The starting design was an 83-residue minibinder that laid two helices against a dimethylamine methyltransferase corrinoid protein from an unclassified Methanosarcina. Every complex here was modelled, and every binding outcome is a prediction drawn from those models.

The target sequence: MKKGPNKMADIEGLLHEIADAVISCKQEKVLEEVEKAKAELPPEEIIEKGLSAGMNQVGILFERGKLFLPHVMMAADAMTAGVKLLEESMPTGTREKKPGVIVNGTVEGDVHEIGKSIVSTMAAICWF

The starting binder: QHGLGIEEFIREVERMISKFFGLIYKAREEIRYKSEHGNPRRLRVAILVARTRARLAARIFRRAEKEFDRILEQARGESERRE

In silico complex, binder last:
């Protein structure tokens, strides 16, 4: 563990390094920084505020014409590698859920709508 | 880059579309599986990743749409030179 100065700044530093590595398409660096971060932060936070934050910025830069498609694909691959590393360290065993906690499962419906929207967009582009 | 760019651009879009369909299919299967098996943390992770990929896909296709609009505008401009 690093020394222990300001905890808030230290956490932001870890997440910033992850996002920066994604933006720079440095997959080895992404894996290195994610490995450091998983000792300090829950996987959800690493994904949302590190990996996804970097990938979102890549998307913005691409839409603005600042990046090219090969860069975007390399960044997406780097993010995917980081996610896989995190998933490998998460429990998957036969007891993956708490008994009696499966509950307010409207989540599946939301994902289905997102999937439909993406497919419709891609079909429209391919039609041309 | 314009002439070579358009053929290469189309090939890159095709490759990206193929890769993207694979990622969407894998994400849908993963979320369905995790929803059925009730691992809340893994499900939440899968949804965060899927949302990020959807957001990226929307930006990529929006950019591709703009490029085709630009190409069509150039073709119309050349047509109007006959007038």
């Amino acid at each position: 563990m690093k020394k222990g100065p300001n905890k808030m700044a230290d956490i932001e530093g870890l997440l910033h390094e992850i996002a920066d590595a994604v933006i720079s398409c440095k997959q080895e660096k992404v894996l290195e920084e994610v490995e450091k971060a998983k000792a300090e932060l829950p996987p959800e936070e690493i994904i949302e505020k590190g990996l996804s934050a970097g990938m979102n910025q890549v998307g913005i830069l691409f839409e603005r014409g600042k990046l090219f498609l090969p860069h975007v694909m390399m960044a997406a691959d780097a993010m995917t590698a980081g996610v896989k590393l995190l998933e490998e360290s998460m429990p998957t065993g036969t007891r993956e859920k708490k008994p009696g906690v499966i509950v307010n499962g409207t989540v599946e419906g939301d994902v289905h709508e997102i999937g439909k929207s993406i497919v419709s967009t891609m079909a429209a582009i391919c039609w041309f | 880059q314009h002439g070579l760019g358009i053929e290469e651009f189309i090939r890159e879009v095709e490759r990206m579309i193929s890769k993207f369909f694979g990622l969407i299919y894998k994400a849908r299967e993963e979320i369905r599986y995790k929803s059925e098996h009730g691992n809340p943390r893994r499900l939440r992770v899968a949804i965060l990743v899927a949302r990020t990929r959807a957001r990226l896909a929307a930006r990529i296709f929006r950019r591709a749409e703009k490029e085709f609009d630009r190409i069509l505008e150039q073709a119309r401009g050349e047509s109007e030179r006959r007038e």

The binder's second helix made most of the contacts. At one end, R41, R44 and R51 paired with the target's acidic E44 and E48. In the middle, V45, V49 and L56 covered nonpolar target residues, including I47, M55 and M90, and at the far end more arginines surrounded target F62 and E63. The first helix added mainly hydrophobic contacts.

Round one brought I17L and L48E, and binding was expected to stay level with the running best, then the starting design. Position 17 lost target M122 and C126, while the new glutamate lay against target I47 and the like-charged target E48. The binder resettled, apparently tolerating that pairing.

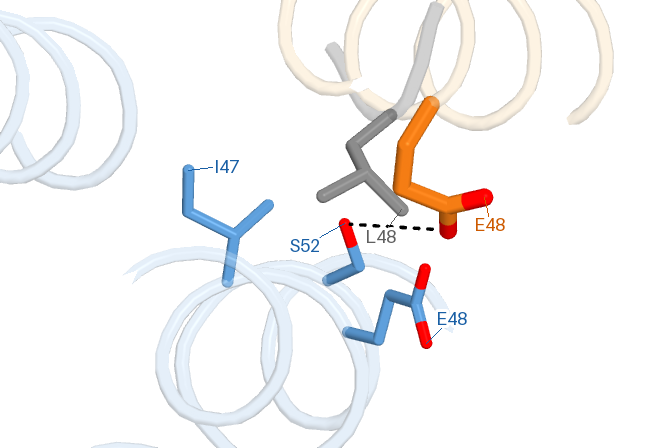
L48E beside target I47, E48 and S52, with the old side chain gray, the new one orange and target residues blue. In every panel, a dashed line is a polar contact in that particular model; the description keeps to bonds found in a majority of the models.

With G38L and R41I in round two, the running best was predicted to be matched as a binder. Loop position 38 only grazed the target before and after. Isoleucine at 41 gave up the salt bridge to target E44, suggesting that this bridge was dispensable.

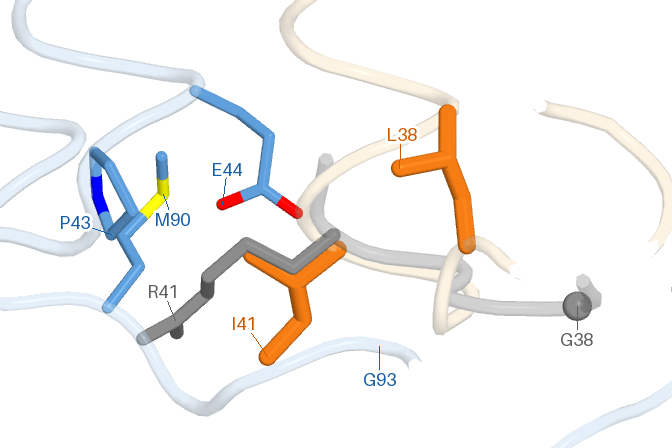
R41I and G38L with target P43, E44, M90 and G93.

A quick pass on N39Y and I60F, in round three, seemed binding-neutral in the model. Tyrosine lost the asparagine's hydrogen bond to the target P91 backbone. Phenylalanine at 60 let go of target L69 but kept a hydrophobic contact with target F62.

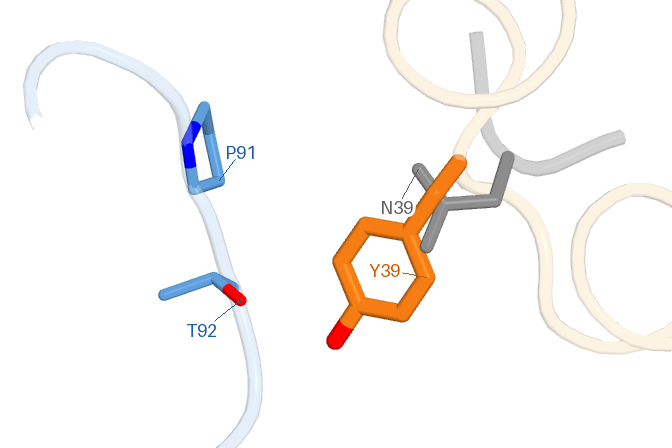
N39Y near target P91 and T92.

In round four, R42I was predicted to preserve affinity relative to the running best. The arginine had hydrogen-bonded to the target backbone at E87, M90 and P91. Isoleucine could not do that, but it still rested against target M90 and T92, which may have been enough.

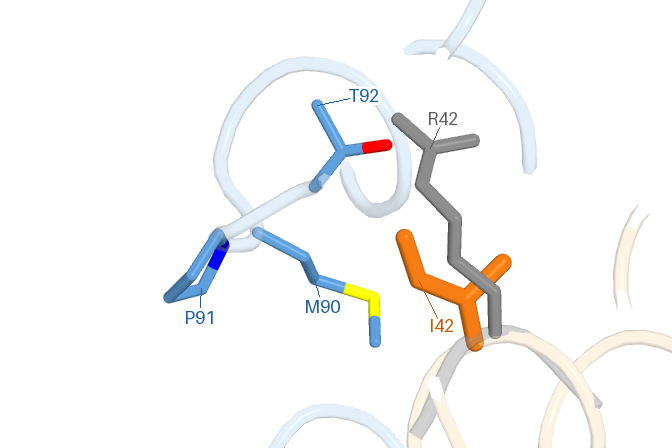
R42I with target M90, P91 and T92.

Once R59N was considered in round five, binding was expected to increase. The arginine had stretched across target G59, I60 and E63, forming a salt bridge with the last. Asparagine stayed against target G59 and hydrogen-bonded to target E63, while binder E12 gained target L69. A short polar side chain may fit better where the target's glycine lets the helices approach closely. R59N was carried forward.

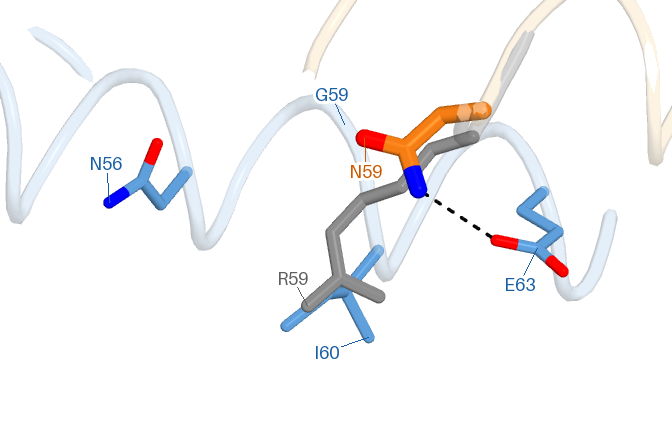
R59N among target N56, G59, I60 and E63.

Round six's R15A was predicted to match this new running best. Neither side chain made lasting contact with the target, so there was probably little to lose.

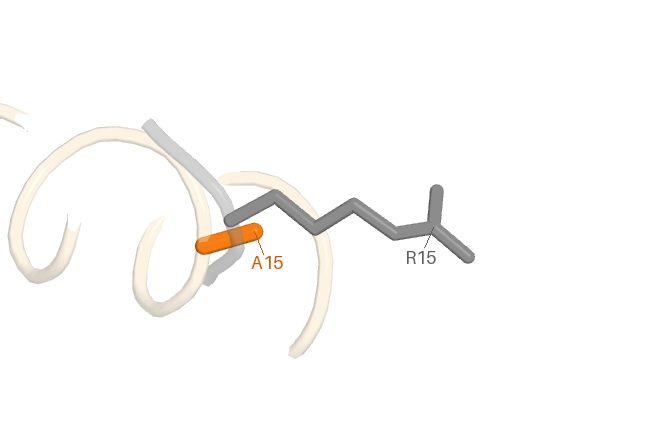
R15A, with no target residue near enough to draw.

In round seven, F20E and L48F seemed to hurt modelled binding. Position 20 by now had no stable target contact with either residue, and phenylalanine at 48 kept target E44 and added target I47. Binder E12 slipped off target L69. Placing a charge in the first helix's hydrophobic stretch may have unsettled it, although the bulkier ring at 48 could also have been responsible.

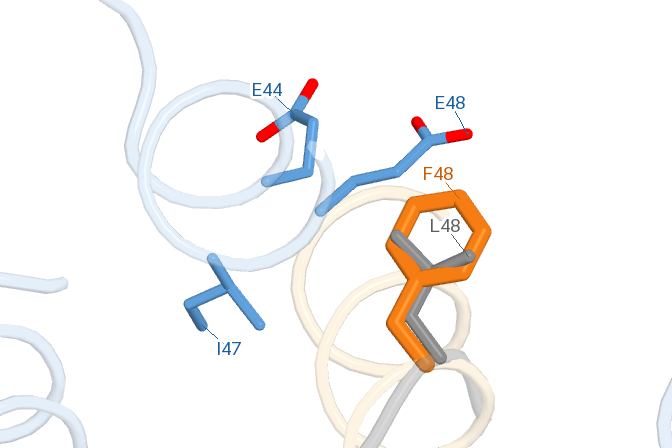
L48F beside target E44, I47 and E48.

M16I and E36L, in round eight, were predicted to preserve affinity. Position 16 lost target L69 and M73, and position 36 lost target P99, while binder F20 found target V119. These first-helix contacts appeared to be exchangeable.

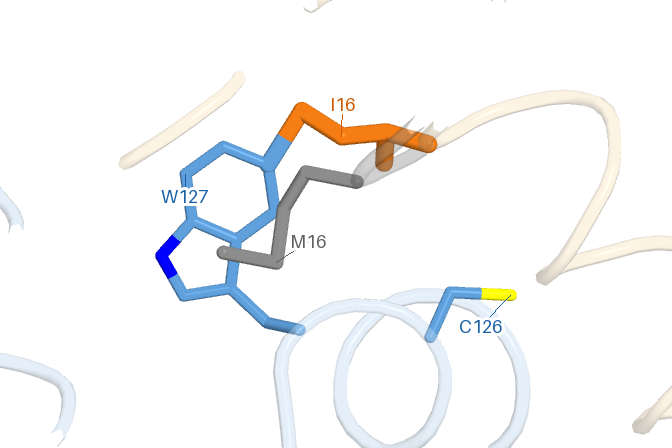
M16I with target C126 and W127.

With I60Q and F68S in round nine, binding was expected to fall far below the running best. Glutamine still touched target F62, and position 68 held no target contact either way, but binder E12 and M16 came off target L69, and M16 also left target M73. Both replacements made a hydrophobic position polar, perhaps weakening the interface or the binder's own packing, and their effects could not be separated.

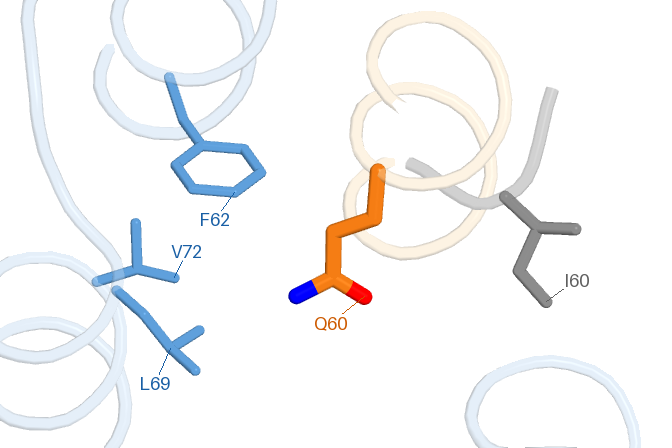
I60Q near target F62, L69 and V72.

Round ten made R55K, and the running best was predicted to be equalled. Both side chains were positively charged, and both merely brushed target N56.

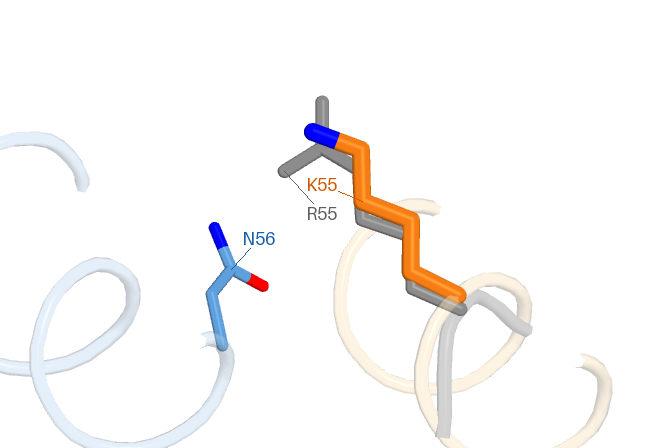
R55K beside target N56.

A look at round eleven's R28K and R42T suggested no change in computed binding. Position 28 remained without a regular partner. Threonine at 42 lost the arginine's hydrogen bonds to the target backbone and kept only target M90, again implying that those bonds were optional.

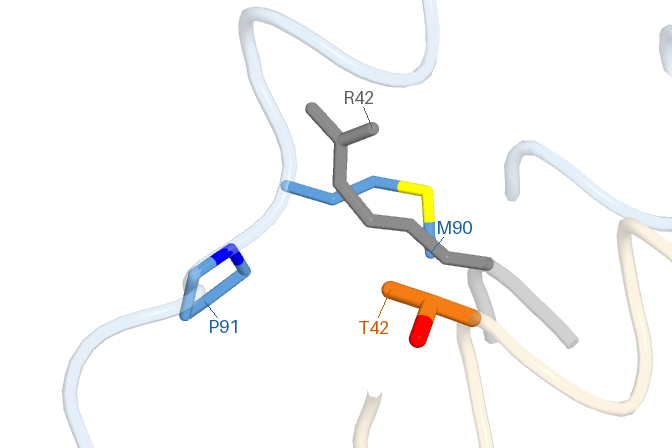
R42T with target M90 and P91.

F21Y and E36D, in round twelve, were predicted to leave affinity where it was. Neither aromatic ring at 21 engaged the target consistently. The shorter aspartate no longer reached target P99, a contact that had also seemed expendable in round eight.

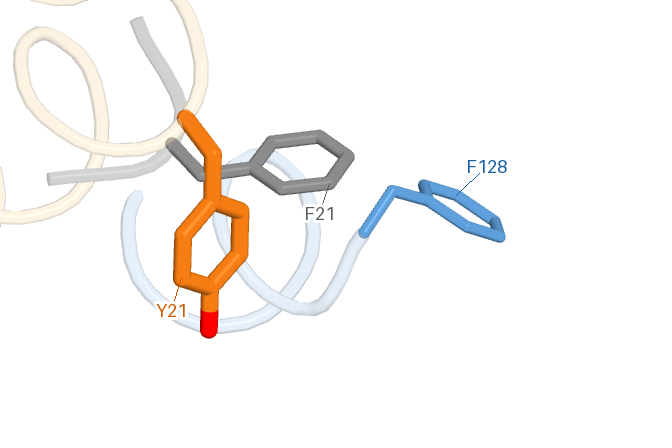
F21Y near target F128.

Once L48K was considered in round thirteen, binding was expected to hold level. Lysine kept the contact with target E44 and formed a salt bridge to target E48, but binder R51 lost its own bridge to that glutamate. One charge pair may simply have displaced another.

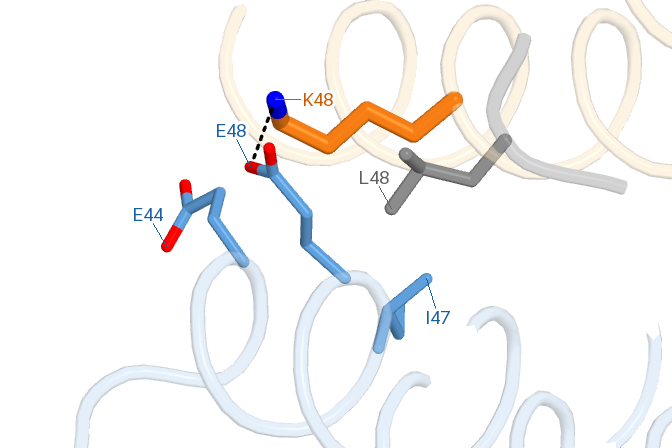
L48K with target E44, I47 and E48.

With V45L and F68M in round fourteen, the running best was predicted to be outperformed. Valine had touched target I47 and M90, and the longer leucine kept both while reaching target P43 and E44. Position 68 stayed out of the interface. Fuller coverage of this largely nonpolar patch was a plausible explanation, though neither replacement was tested alone. Both joined R59N in the running best.

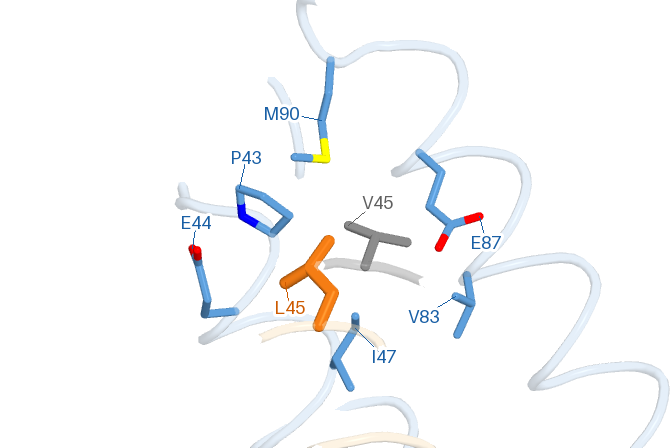
V45L among target P43, E44, I47, V83, E87 and M90.

Round fifteen's F21D and R63S seemed to hurt predicted binding severely. In the new running best, F21 touched target I118, and aspartate lost that contact. Serine at 63 still met target F62 but gave up the hydrogen bond to its backbone and the contact with target E63. Either a charge in place of an aromatic ring or the loss of the arginine's reach could have explained the drop.

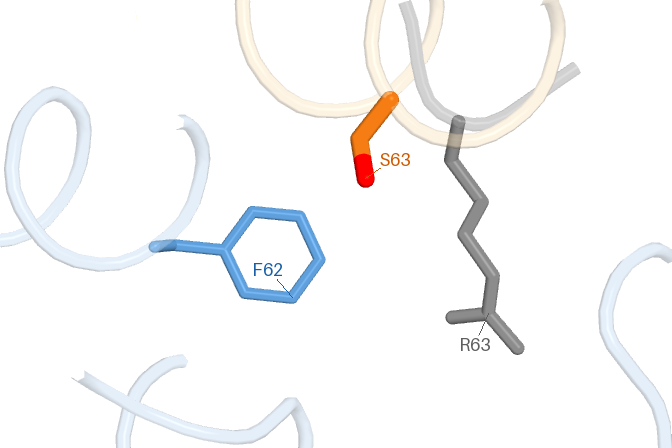
R63S beside target F62.

K26W and R41E, in round sixteen, were predicted to reduce affinity. The tryptophan only skimmed target I118. Glutamate at 41 kept target M90 but lost target P43 and the bridge to target E44. Since isoleucine had shed that bridge without evident cost, repulsion between the glutamates was a likelier cause, though the tryptophan could not be excluded.

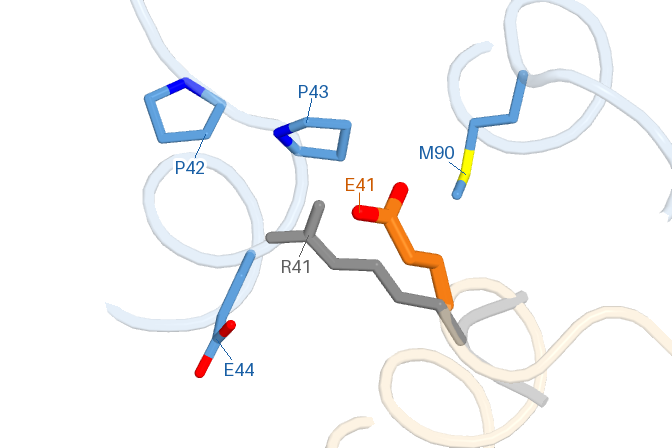
R41E with target P42, P43, E44 and M90.

With Y25F and R41L in round seventeen, binding was expected to remain about the same. Position 25 lost target V107, and leucine at 41 retained only target M90. Glutamate had kept that same contact, which supported the idea that its negative charge had been the problem.

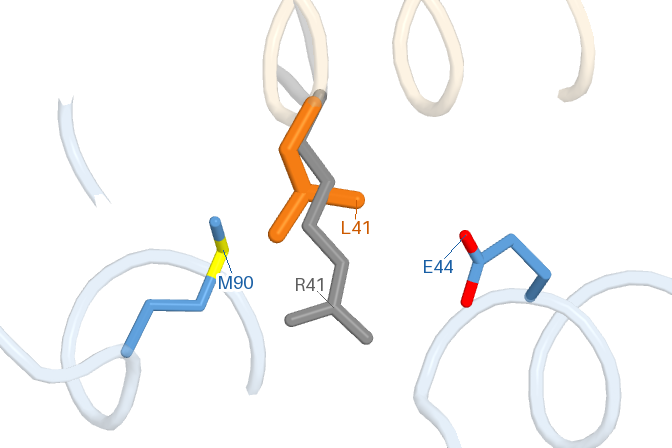
R41L near target E44 and M90.

Round eighteen introduced F61A and E65A, and the running best was predicted to be surpassed. Alanine at 61 gave up the ring's contact with target M122, and position 65 had no lasting partner before or after. The contacts did not explain the gain, although smaller side chains may have let the binder settle differently. Both replacements were kept.

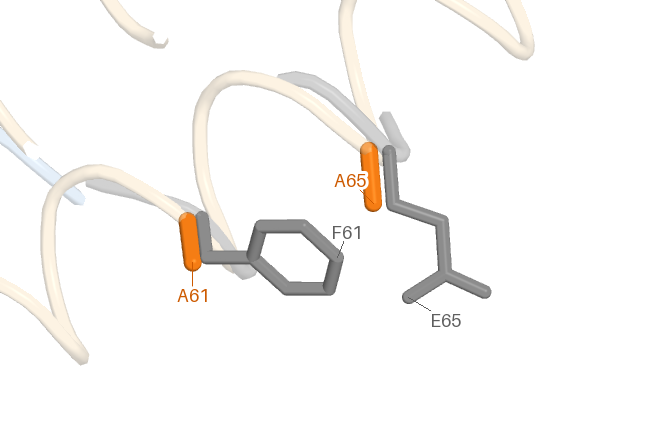
F61A and E65A, with no target residue near enough to draw.

That made the overall best design the one carrying V45L, R59N, F61A, E65A and F68M. It was predicted to bind far better than the start, with a confidently modelled interface.

Its sequence: QHGLGIEEFIREVERMISKFFGLIYKAREEIRYKSEHGNPRRLRLAILVARTRARLAANIARRAAKEMDRILEQARGESERRE

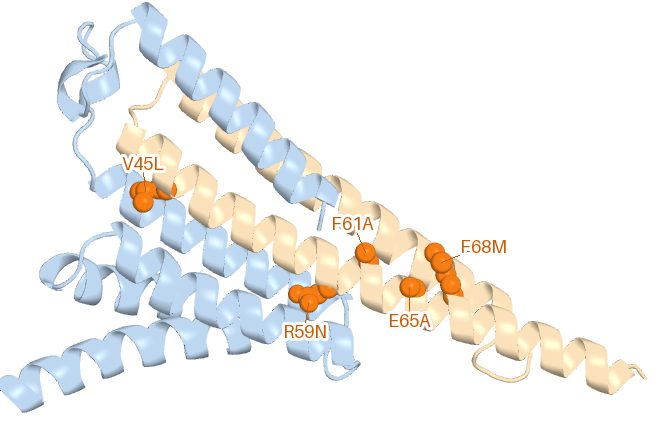
The whole final complex, with the target pale blue, the binder pale orange and side chains that differ from the start as orange spheres.

So what did this target want? The binder's placement moved in every round, so single contacts call for caution, but the predictions favored a second helix with a largely hydrophobic middle and polar ends. Binder L45, V49 and L56 covered the target surface around I47, M90, V83 and M55, while binder T52 and R53 hydrogen-bonded to target S52 and T80. Binder R44, R51 and R62 paired with target E44, E48 and E63. Of those positions, only 45 was varied, with leucine favored alongside methionine at 68. The clearest single preference was asparagine over arginine at 59, facing target G59 and E63, and alanines at 61 and 65 were favored as a pair.

The predictions tolerated uncharged residues at binder positions 41 and 42, and either charge at 48. On the evidence of paired replacements, they favored keeping 60 and 68 hydrophobic, 20 and 21 aromatic, and a long hydrogen-bond donor at 63, and avoiding acidic side chains at 20, 21 and 41.